# Minibinder substitutions against a MazG-like domain

The target was an NTP pyrophosphohydrolase MazG-like domain-containing protein, possibly just one domain of it.

Target sequence: MELHKLITNVQRWSIDRGLDKADSKKQMLKLYEEFGELASGIAKGNKEVVKDSIGDVVVVLIILAQQQGLEKISDFCVIFDHLSINDLMPRASELIGLISLRIRKTNAEIEEYIVRLISCLRTVAKYENLKFEDCLSQAWNEIKDRKGKLIDGVWVKEGDLK

The starting design was a 66-residue helical minibinder: DPMDDFFKNFSGNPREAFEAMERSQPEAAAELEALVAEAGGDYEALFDNPRFRQLYRLLRAIRDAQ

Modelled complex:
């Protein structure tokens, strides 16, 4: 599936569930969680976890961007293939901190940080011999029919409602 | 063409925005091109350059105005 269609699908999924207008501070908790899973996959050399985690982080970022009034974040994502994966992950961690700061204080320059973070994820996918679109497609296929409820700004899947 | 190489690494299509930038603000577009060419493929380092970030935000604003 083409990247623009995948992004549009996630955006529509988010709108249908009210996630696009939910609290970005709560969305950041999902970002920390999914980025942690990515780091775990890289540390353990688990390519399937890396693939799944890249997709999950990107879904979180698409929704976060909507919450910040941004729609075209993919237009400027660039490959940073002069950096090793060991340099990319600390850089990505720094960008998450800068995004967190902007959500807490102001959204000035936040698109730049989100775009740079997605650029890091594209580059990790390249180094893992993964197609970035496949990572996002896998994450989309996992959520597209997921049922649940929006509770206090957090999407709670049906299995967790108890 | 340094901008062609720069755009090959993009997931989107920022070329239309850059062409609009060349028409509306040719000195800024030339400066962006020079910074990209000087980077020699080290695009991550460009994002630490305050002038590049300013020009990059201008490019985004032009995209959004289209």
């Amino acid at each position: 599936m083409e990247l623009h269609k995948l992004i549009t699908n996630v955006q529509r999924w988010s709108i249908d569930r009210g996630l696009d207008k939910a609290d970005s501070k709560k969305q950041m908790l999902k970002l920390y969680e999914e980025f942690g899973e990515l780091a775990s996959g890289i540390a353990k050399g688990n390519k399937e976890v890396v693939k799944d985690s890249i997709g999950d982080v990107v879904v979180v970022l698409i929704i976060l961007a909507q919450q910040q009034g941004l729609e075209k974040i993919s237009d400027f994502c660039v490959i940073f293939d002069h950096l090793s994966i060991n340099d990319l992950m600390p850089r990505a961690s720094e960008l998450i901190g800068l995004i967190s700061l902007r959500i807490r204080k102001t959204n000035a320059e936040i698109e730049e940080y989100i775009v740079r973070l997605i650029s890091c994820l594209r580059t990790v996918a390249k180094y893992e011999n993964l197609k970035f679109e496949d990572c996002l497609s896998q994450a989309w296929n996992e959520i597209k029919d997921r049922k649940g409820k929006l509770i206090d700004g957090v999407w709670v899947k049906e299995g967790d409602l108890k | 063409d340094p901008m062609d190489d720069f755009f090959k690494n993009f997931s989107g299509n920022p070329r239309e925005a850059f062409e609009a930038m060349e028409r509306s603000q040719p000195e800024a577009a030339a400066e962006l091109e020079a910074l990209v060419a000087e980077a020699g493929g080290d695009y991550e380092a460009l994002f630490d350059n305050p002038r590049f970030r300013q020009l990059y935000r201008l490019l985004r604003a032009i995209r959004d105005a289209q």

The site centred on a target loop running from Ser74 to Leu83, which presented the hydrophobic side chains of Phe76, Val78 and Phe80. Charged target residues lay nearby, including Arg91, Glu109, Glu112 and Arg116. All structures and binding changes here were computed, not measured. Each trial began from the incumbent, the best design up to that point, and was compared with it.

## Trial 1: N9R, F10I, P14A and R60K

Carrying N9R, F10I, P14A and R60K, the binder was predicted to bind more strongly than the starting design. Arg9, in helix 1, kept the backbone hydrogen bond to target Ile79 and added a salt bridge to Asp81. Ile10 and Ala14 still lay against target Phe76, although position 10 lost Val78. Lys60 also stayed on Phe76, giving up a salt bridge to target Glu111 and touching Ser74. The four were carried forward together, their individual shares unresolved.

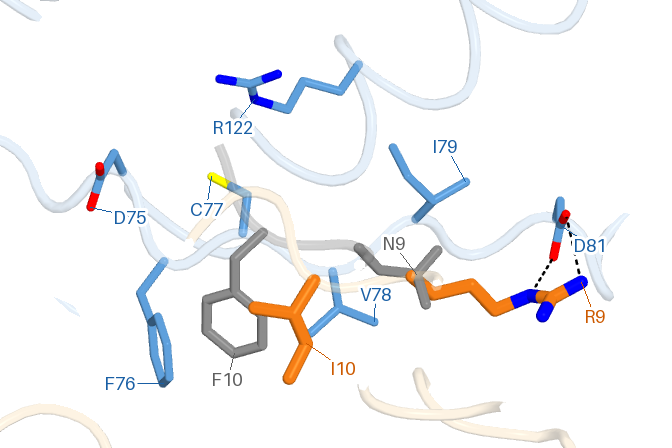
N9R and F10I near target Phe76, Val78, Ile79 and Asp81, with old side chains in gray, new ones in orange and target residues in blue. The close-ups each come from a single predicted structure, whose polar contacts are dashed; the text goes by what most predictions agree on, which may be fewer bonds.

## Trial 2: N13W

In a word, the prediction for N13W was worse, and by a wide margin. Binder Asn13, in the loop after helix 1, had no lasting target contact, yet with tryptophan there the complex could not be modelled reliably. The bulky ring may have crowded the loop or its approach to the target. The incumbent stood.

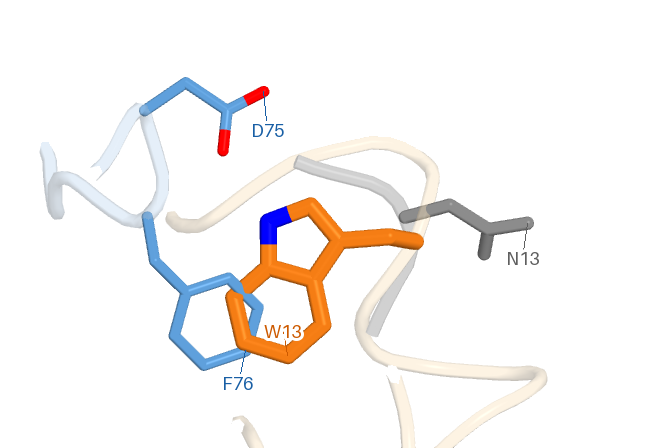
N13W near target Asp75 and Phe76, with the variant laid onto the earlier design's pose.

## Trial 3: D4E, E44L and Y56W

With D4E, E44L and Y56W, predicted binding went up. In helix 4, Glu44 had formed salt bridges with target Arg91 and Arg116. Leu44 instead rested against those arginines and kept the contacts with Phe80 and Leu83, plausibly suiting this partly hydrophobic patch. Trp56, in helix 5, still covered target Phe76 and Val78 but lacked the tyrosine's hydrogen bond to the Phe76 backbone. Position 4 stayed clear of the target, and binder Arg53 lost its salt bridge to Glu112. This variant became the incumbent.

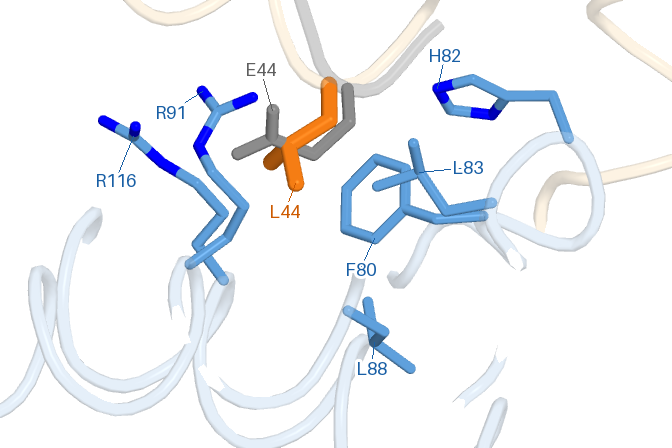
E44L among target Phe80, Leu83, Arg91 and Arg116.

## Trial 4: S11L, G41N, F47K and R53H

Modelling suggested that, upon S11L, G41N, F47K and R53H, the binder lost much of its affinity. No dependable complex emerged, and the set was dropped. Ser11 had hydrogen-bonded to the target backbone at Asp75 and Cys77, which a leucine side chain cannot do. Phe47 had touched target Val78, Phe80, Glu112 and Arg116, Arg53 had paired with Glu109, and Gly41 had only grazed His82. The loss could not be assigned to one substitution.

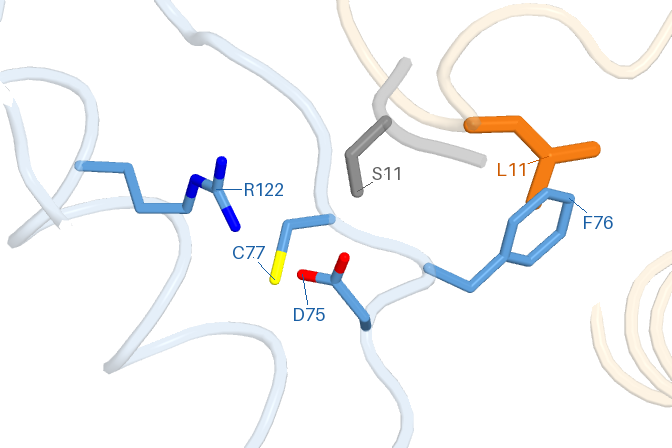
S11L beside target Asp75, Phe76 and Cys77, with the variant laid onto the earlier design's pose.

## Trial 5: L44E

When L44E was made, the binder was expected to bind less well. This reversal restored the salt bridges to target Arg91 and Arg116 while keeping contact with Phe80 and Leu83. It isolated position 44 and suggested that leucine had contributed to the gain in trial 3. Partly burying a carboxylate beside hydrophobic residues probably cost more than the ion pairs returned. Leu44 stayed.

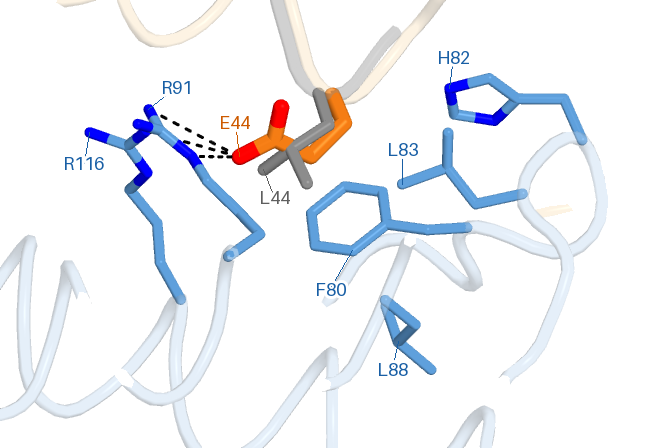
L44E among target Phe80, Leu83, Arg91 and Arg116.

## Trial 6: R9D

Carrying R9D, the binder formed a weaker predicted interaction than the incumbent. Asp9 still touched target Ile79 and gained a backbone hydrogen bond to Arg122, but lost both the backbone pairing with Ile79 and the salt bridge to Asp81. A negative charge was presumably a poor neighbour for that aspartate, and Arg9 was retained.

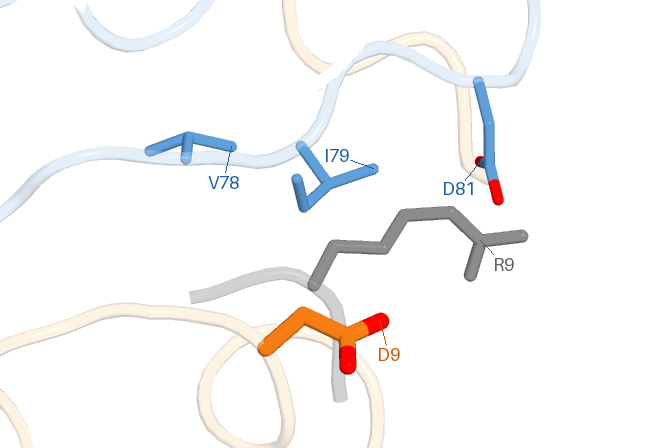
R9D near target Val78, Ile79 and Asp81.

## Trial 7: F47D

For F47D, the computed verdict was much worse. Asp47, in helix 4, formed salt bridges with target Arg91 and Arg116 and still touched Phe80, but no longer reached Val78 or Glu112. Binder Asp42 also lost its hold on target His82. As at position 44, ion pairs seemed a poor exchange for hydrophobic surface, and Phe47 was kept.

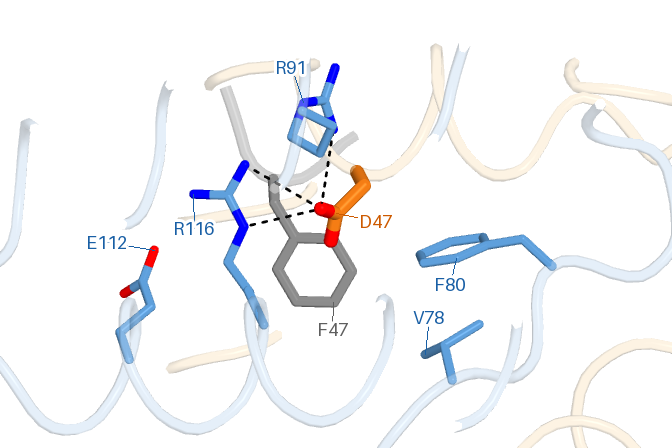
F47D among target Val78, Phe80, Arg91 and Arg116.

## Trial 8: N13A

With N13A, modelled binding rose. Neither asparagine nor alanine made a lasting target contact. Elsewhere, binder Tyr43 gained contact with target Val78 as Phe6 lost it, and Asp42 lost a hydrogen bond to His82. These shifts did not explain the gain, though alongside N13W it suggested that this loop position preferred a small side chain. Ala13 joined the incumbent.

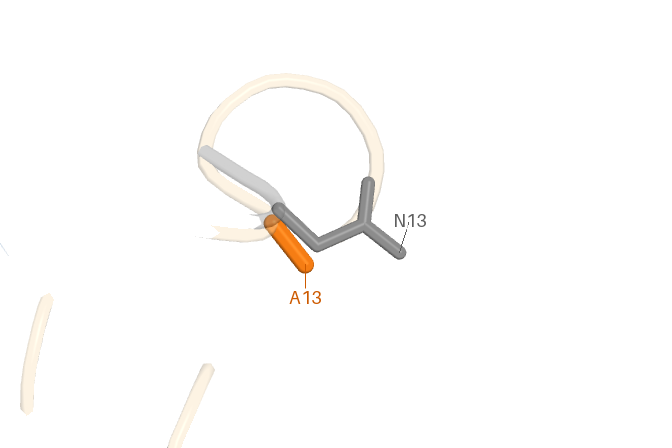
N13A, with no target residue close enough to be drawn.

## Trial 9: F18Y

Modelling suggested that F18Y cost the binder affinity. Position 18, in helix 2, stayed off the target with either ring. However, binder Ser11 changed its partners on the target backbone, and Arg57 lost its salt bridge to Glu112. The added hydroxyl may have disturbed the binder's own packing and acted indirectly. Phe18 remained.

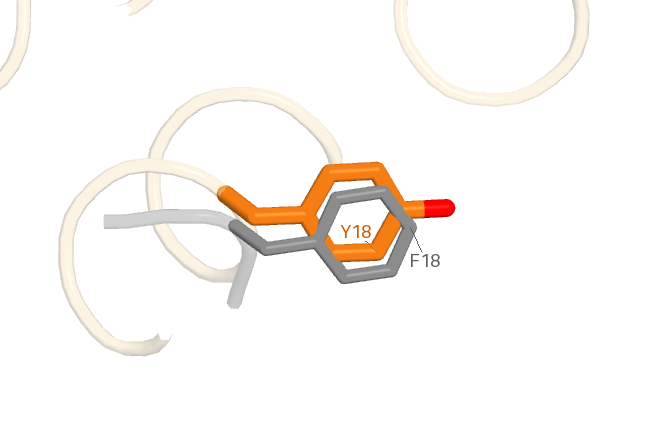
F18Y, with no target residue near enough to be shown.

## Trial 10: D1S

When D1S was made, the binder was predicted to bind about equally well. Its N-terminal residue made no persistent target contact before or after, so the lost charge apparently mattered little. The incumbent was unchanged.

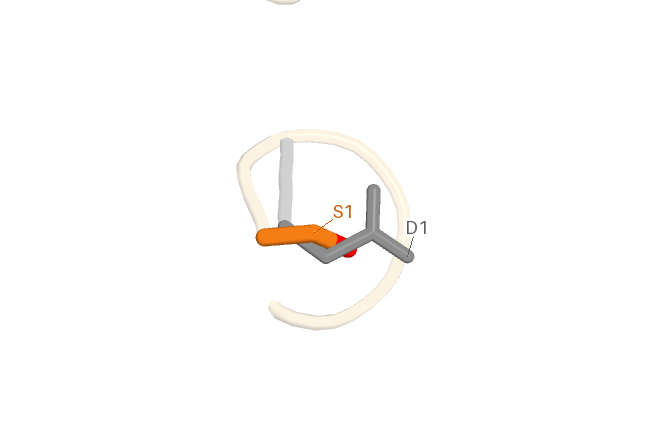
D1S, with no target residue within drawing range.

## Trial 11: F7L, K8S and A45S

Carrying F7L, K8S and A45S, the binder roughly matched the incumbent in predicted binding. Positions 7 and 8 in helix 1 did not engage the target, and position 45 in helix 4 only brushed Arg91 with either side chain. New hydrogen bonds to target His82 may have offset lost contacts with Val78, Ile79 and Phe80. The set was not adopted.

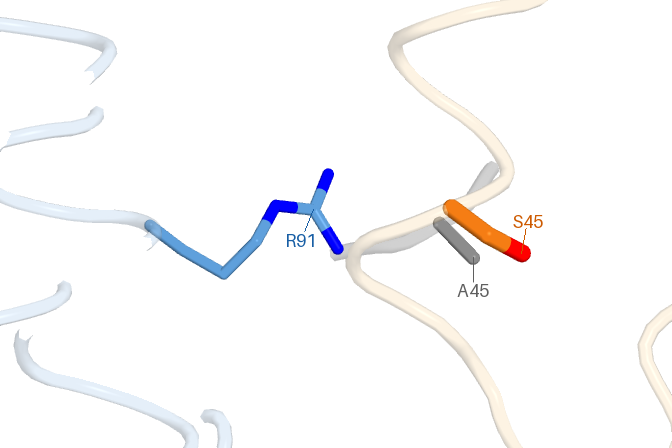
A45S beside target Arg91.

## Trial 12: S11N, F47L and K60L

The prediction for S11N, F47L and K60L came out far worse, with no trustworthy placement on the target. Binder Ser11 had bonded to the target loop's backbone, Phe47 had lain against Phe80 and Arg116, and Lys60 against Phe76. Asparagine might not have fitted the serine's place, or leucine might not have filled the ring's, but the trial could not separate the causes. None was kept.

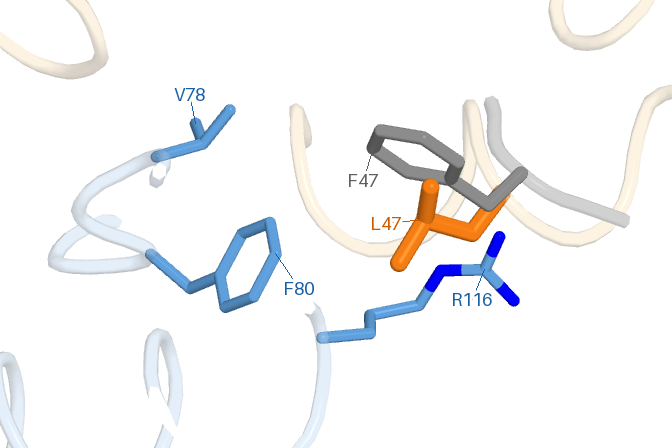
F47L near target Val78, Phe80 and Arg116, with the variant laid onto the earlier design's pose.

## Trial 13: R53I, K60R and R63N

With R53I, K60R and R63N, all in helix 5, predicted binding fell sharply. The binding arrangement became uncertain, and the incumbent stood. Arg53 had only skimmed target Arg116, and K60R restored the starting residue at a position touching Phe76. Arg63 had contacted Phe76 and formed a salt bridge with Asp75, making its replacement by a short, neutral asparagine a plausible but unproven cause.

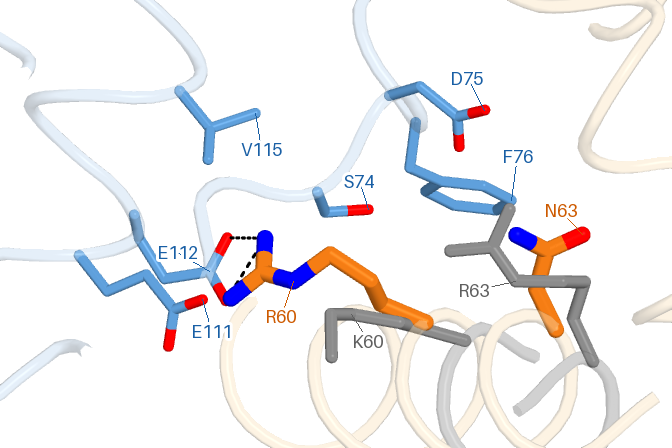
K60R and R63N near target Asp75, Phe76 and Glu111.

## Trial 14: G12W, D48L, R53I and R57N

Modelling suggested that, upon G12W, D48L, R53I and R57N, affinity dropped steeply. No credible complex was obtained, and the set was discarded. The substitutions removed the side chains that paired binder Asp48 with target Arg91, and binder Arg57 with Glu109 and Glu112. They also put a large ring at loop position 12, where glycine had just reached target Asp75, and removed Arg53's marginal contact with Arg116. Lost charge pairing, crowding or both could have been responsible.

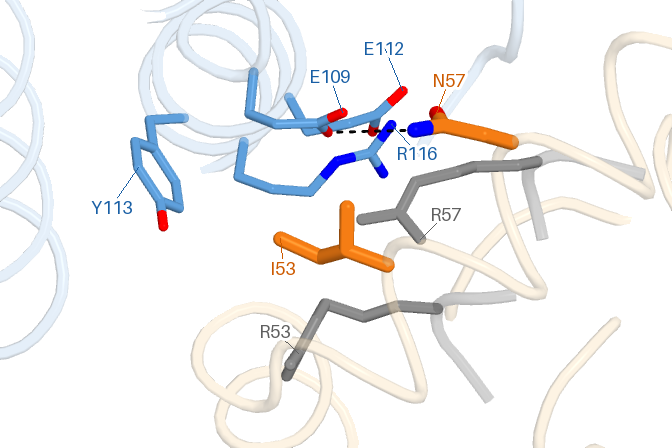
R57N and R53I near target Glu109, Glu112 and Arg116.

## Trial 15: I10L, D42Q, L44I and F47E

When I10L, D42Q, L44I and F47E were made, the binder was expected to bind far less well. Leu10 touched target Val78 in place of Phe76, while Gln42 remained peripheral, near His82. Ile44 contacted His82 and Leu83 but lost Phe80 and both arginines. Glu47 formed salt bridges with Arg91 and Arg116 but also lost Phe80. Uncovering Phe80 was a likely cost, consistent with the F47D result, although no substitution was isolated. The incumbent was retained.

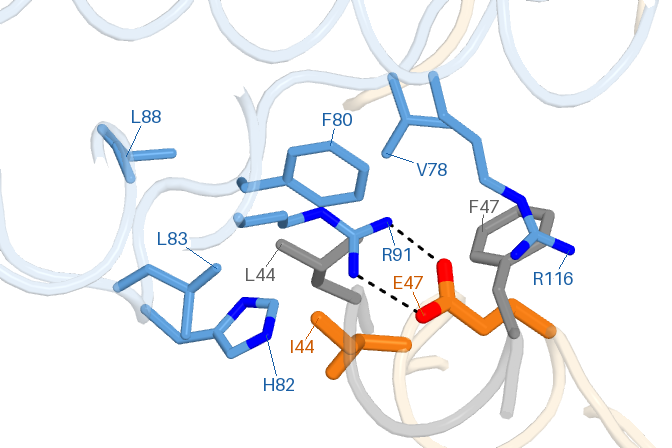
L44I and F47E among target Phe80, Leu83, Arg91 and Arg116.

## Trial 16: Y43D, A45M and R57K

Carrying Y43D, A45M and R57K, the binder had a much weaker predicted interaction, and its position on the target was unresolved. Tyr43, in helix 4, had covered target Val78 and Phe80, a surface ill suited to aspartate. Lys57 preserved the charge that had paired with Glu109 and Glu112 but had less reach, and Met45 added bulk near Arg91. Losing the tyrosine was a reasonable suspect, though it was not tested alone. The set was rejected.

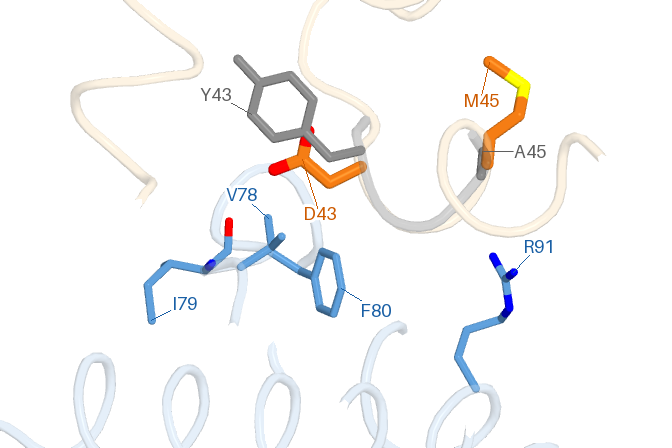
Y43D and A45M near target Val78, Phe80 and Arg91, with the variant laid onto the earlier design's pose.

## The resulting design and the target's preferences

The best design came from trial 8 and carried D4E, N9R, F10I, N13A, P14A, E44L, Y56W and R60K. It was predicted to bind far better than the start, through a confidently modelled interface.

Final sequence: DPMEDFFKRISGAAREAFEAMERSQPEAAAELEALVAEAGGDYLALFDNPRFRQLWRLLKAIRDAQ

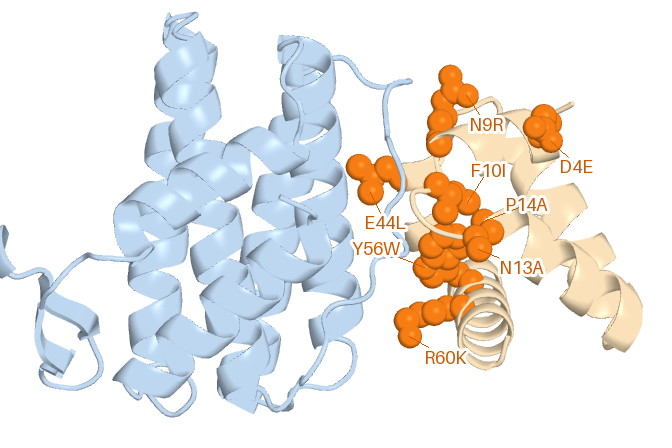
The final complex, with the target in pale blue, the binder in pale orange and side chains that differ from the start as orange spheres.

The predictions favored hydrophobic cover for the target loop. Binder Ile10, Ala14, Trp56, Leu59 and the long side chains of Lys60 and Arg63 surrounded target Phe76, while Tyr43, Leu44 and Phe47 covered Phe80, with Tyr43 and Trp56 also reaching Val78. Single substitutions supported leucine at 44 and phenylalanine at 47 over acidic residues, even though the acids formed salt bridges.

Around this core, the favored design paired binder Arg9 with target Asp81, Asp48 with Arg91, Arg57 with Glu109 and Glu112, and Arg63 with Asp75, while the small, polar Ser11 bonded to the target backbone. Of these positions, only 9 was tested alone. The predictions argued against acids at binder positions 9, 44 and 47, against bulk at 13, where alanine did best, and against tyrosine in place of Phe18.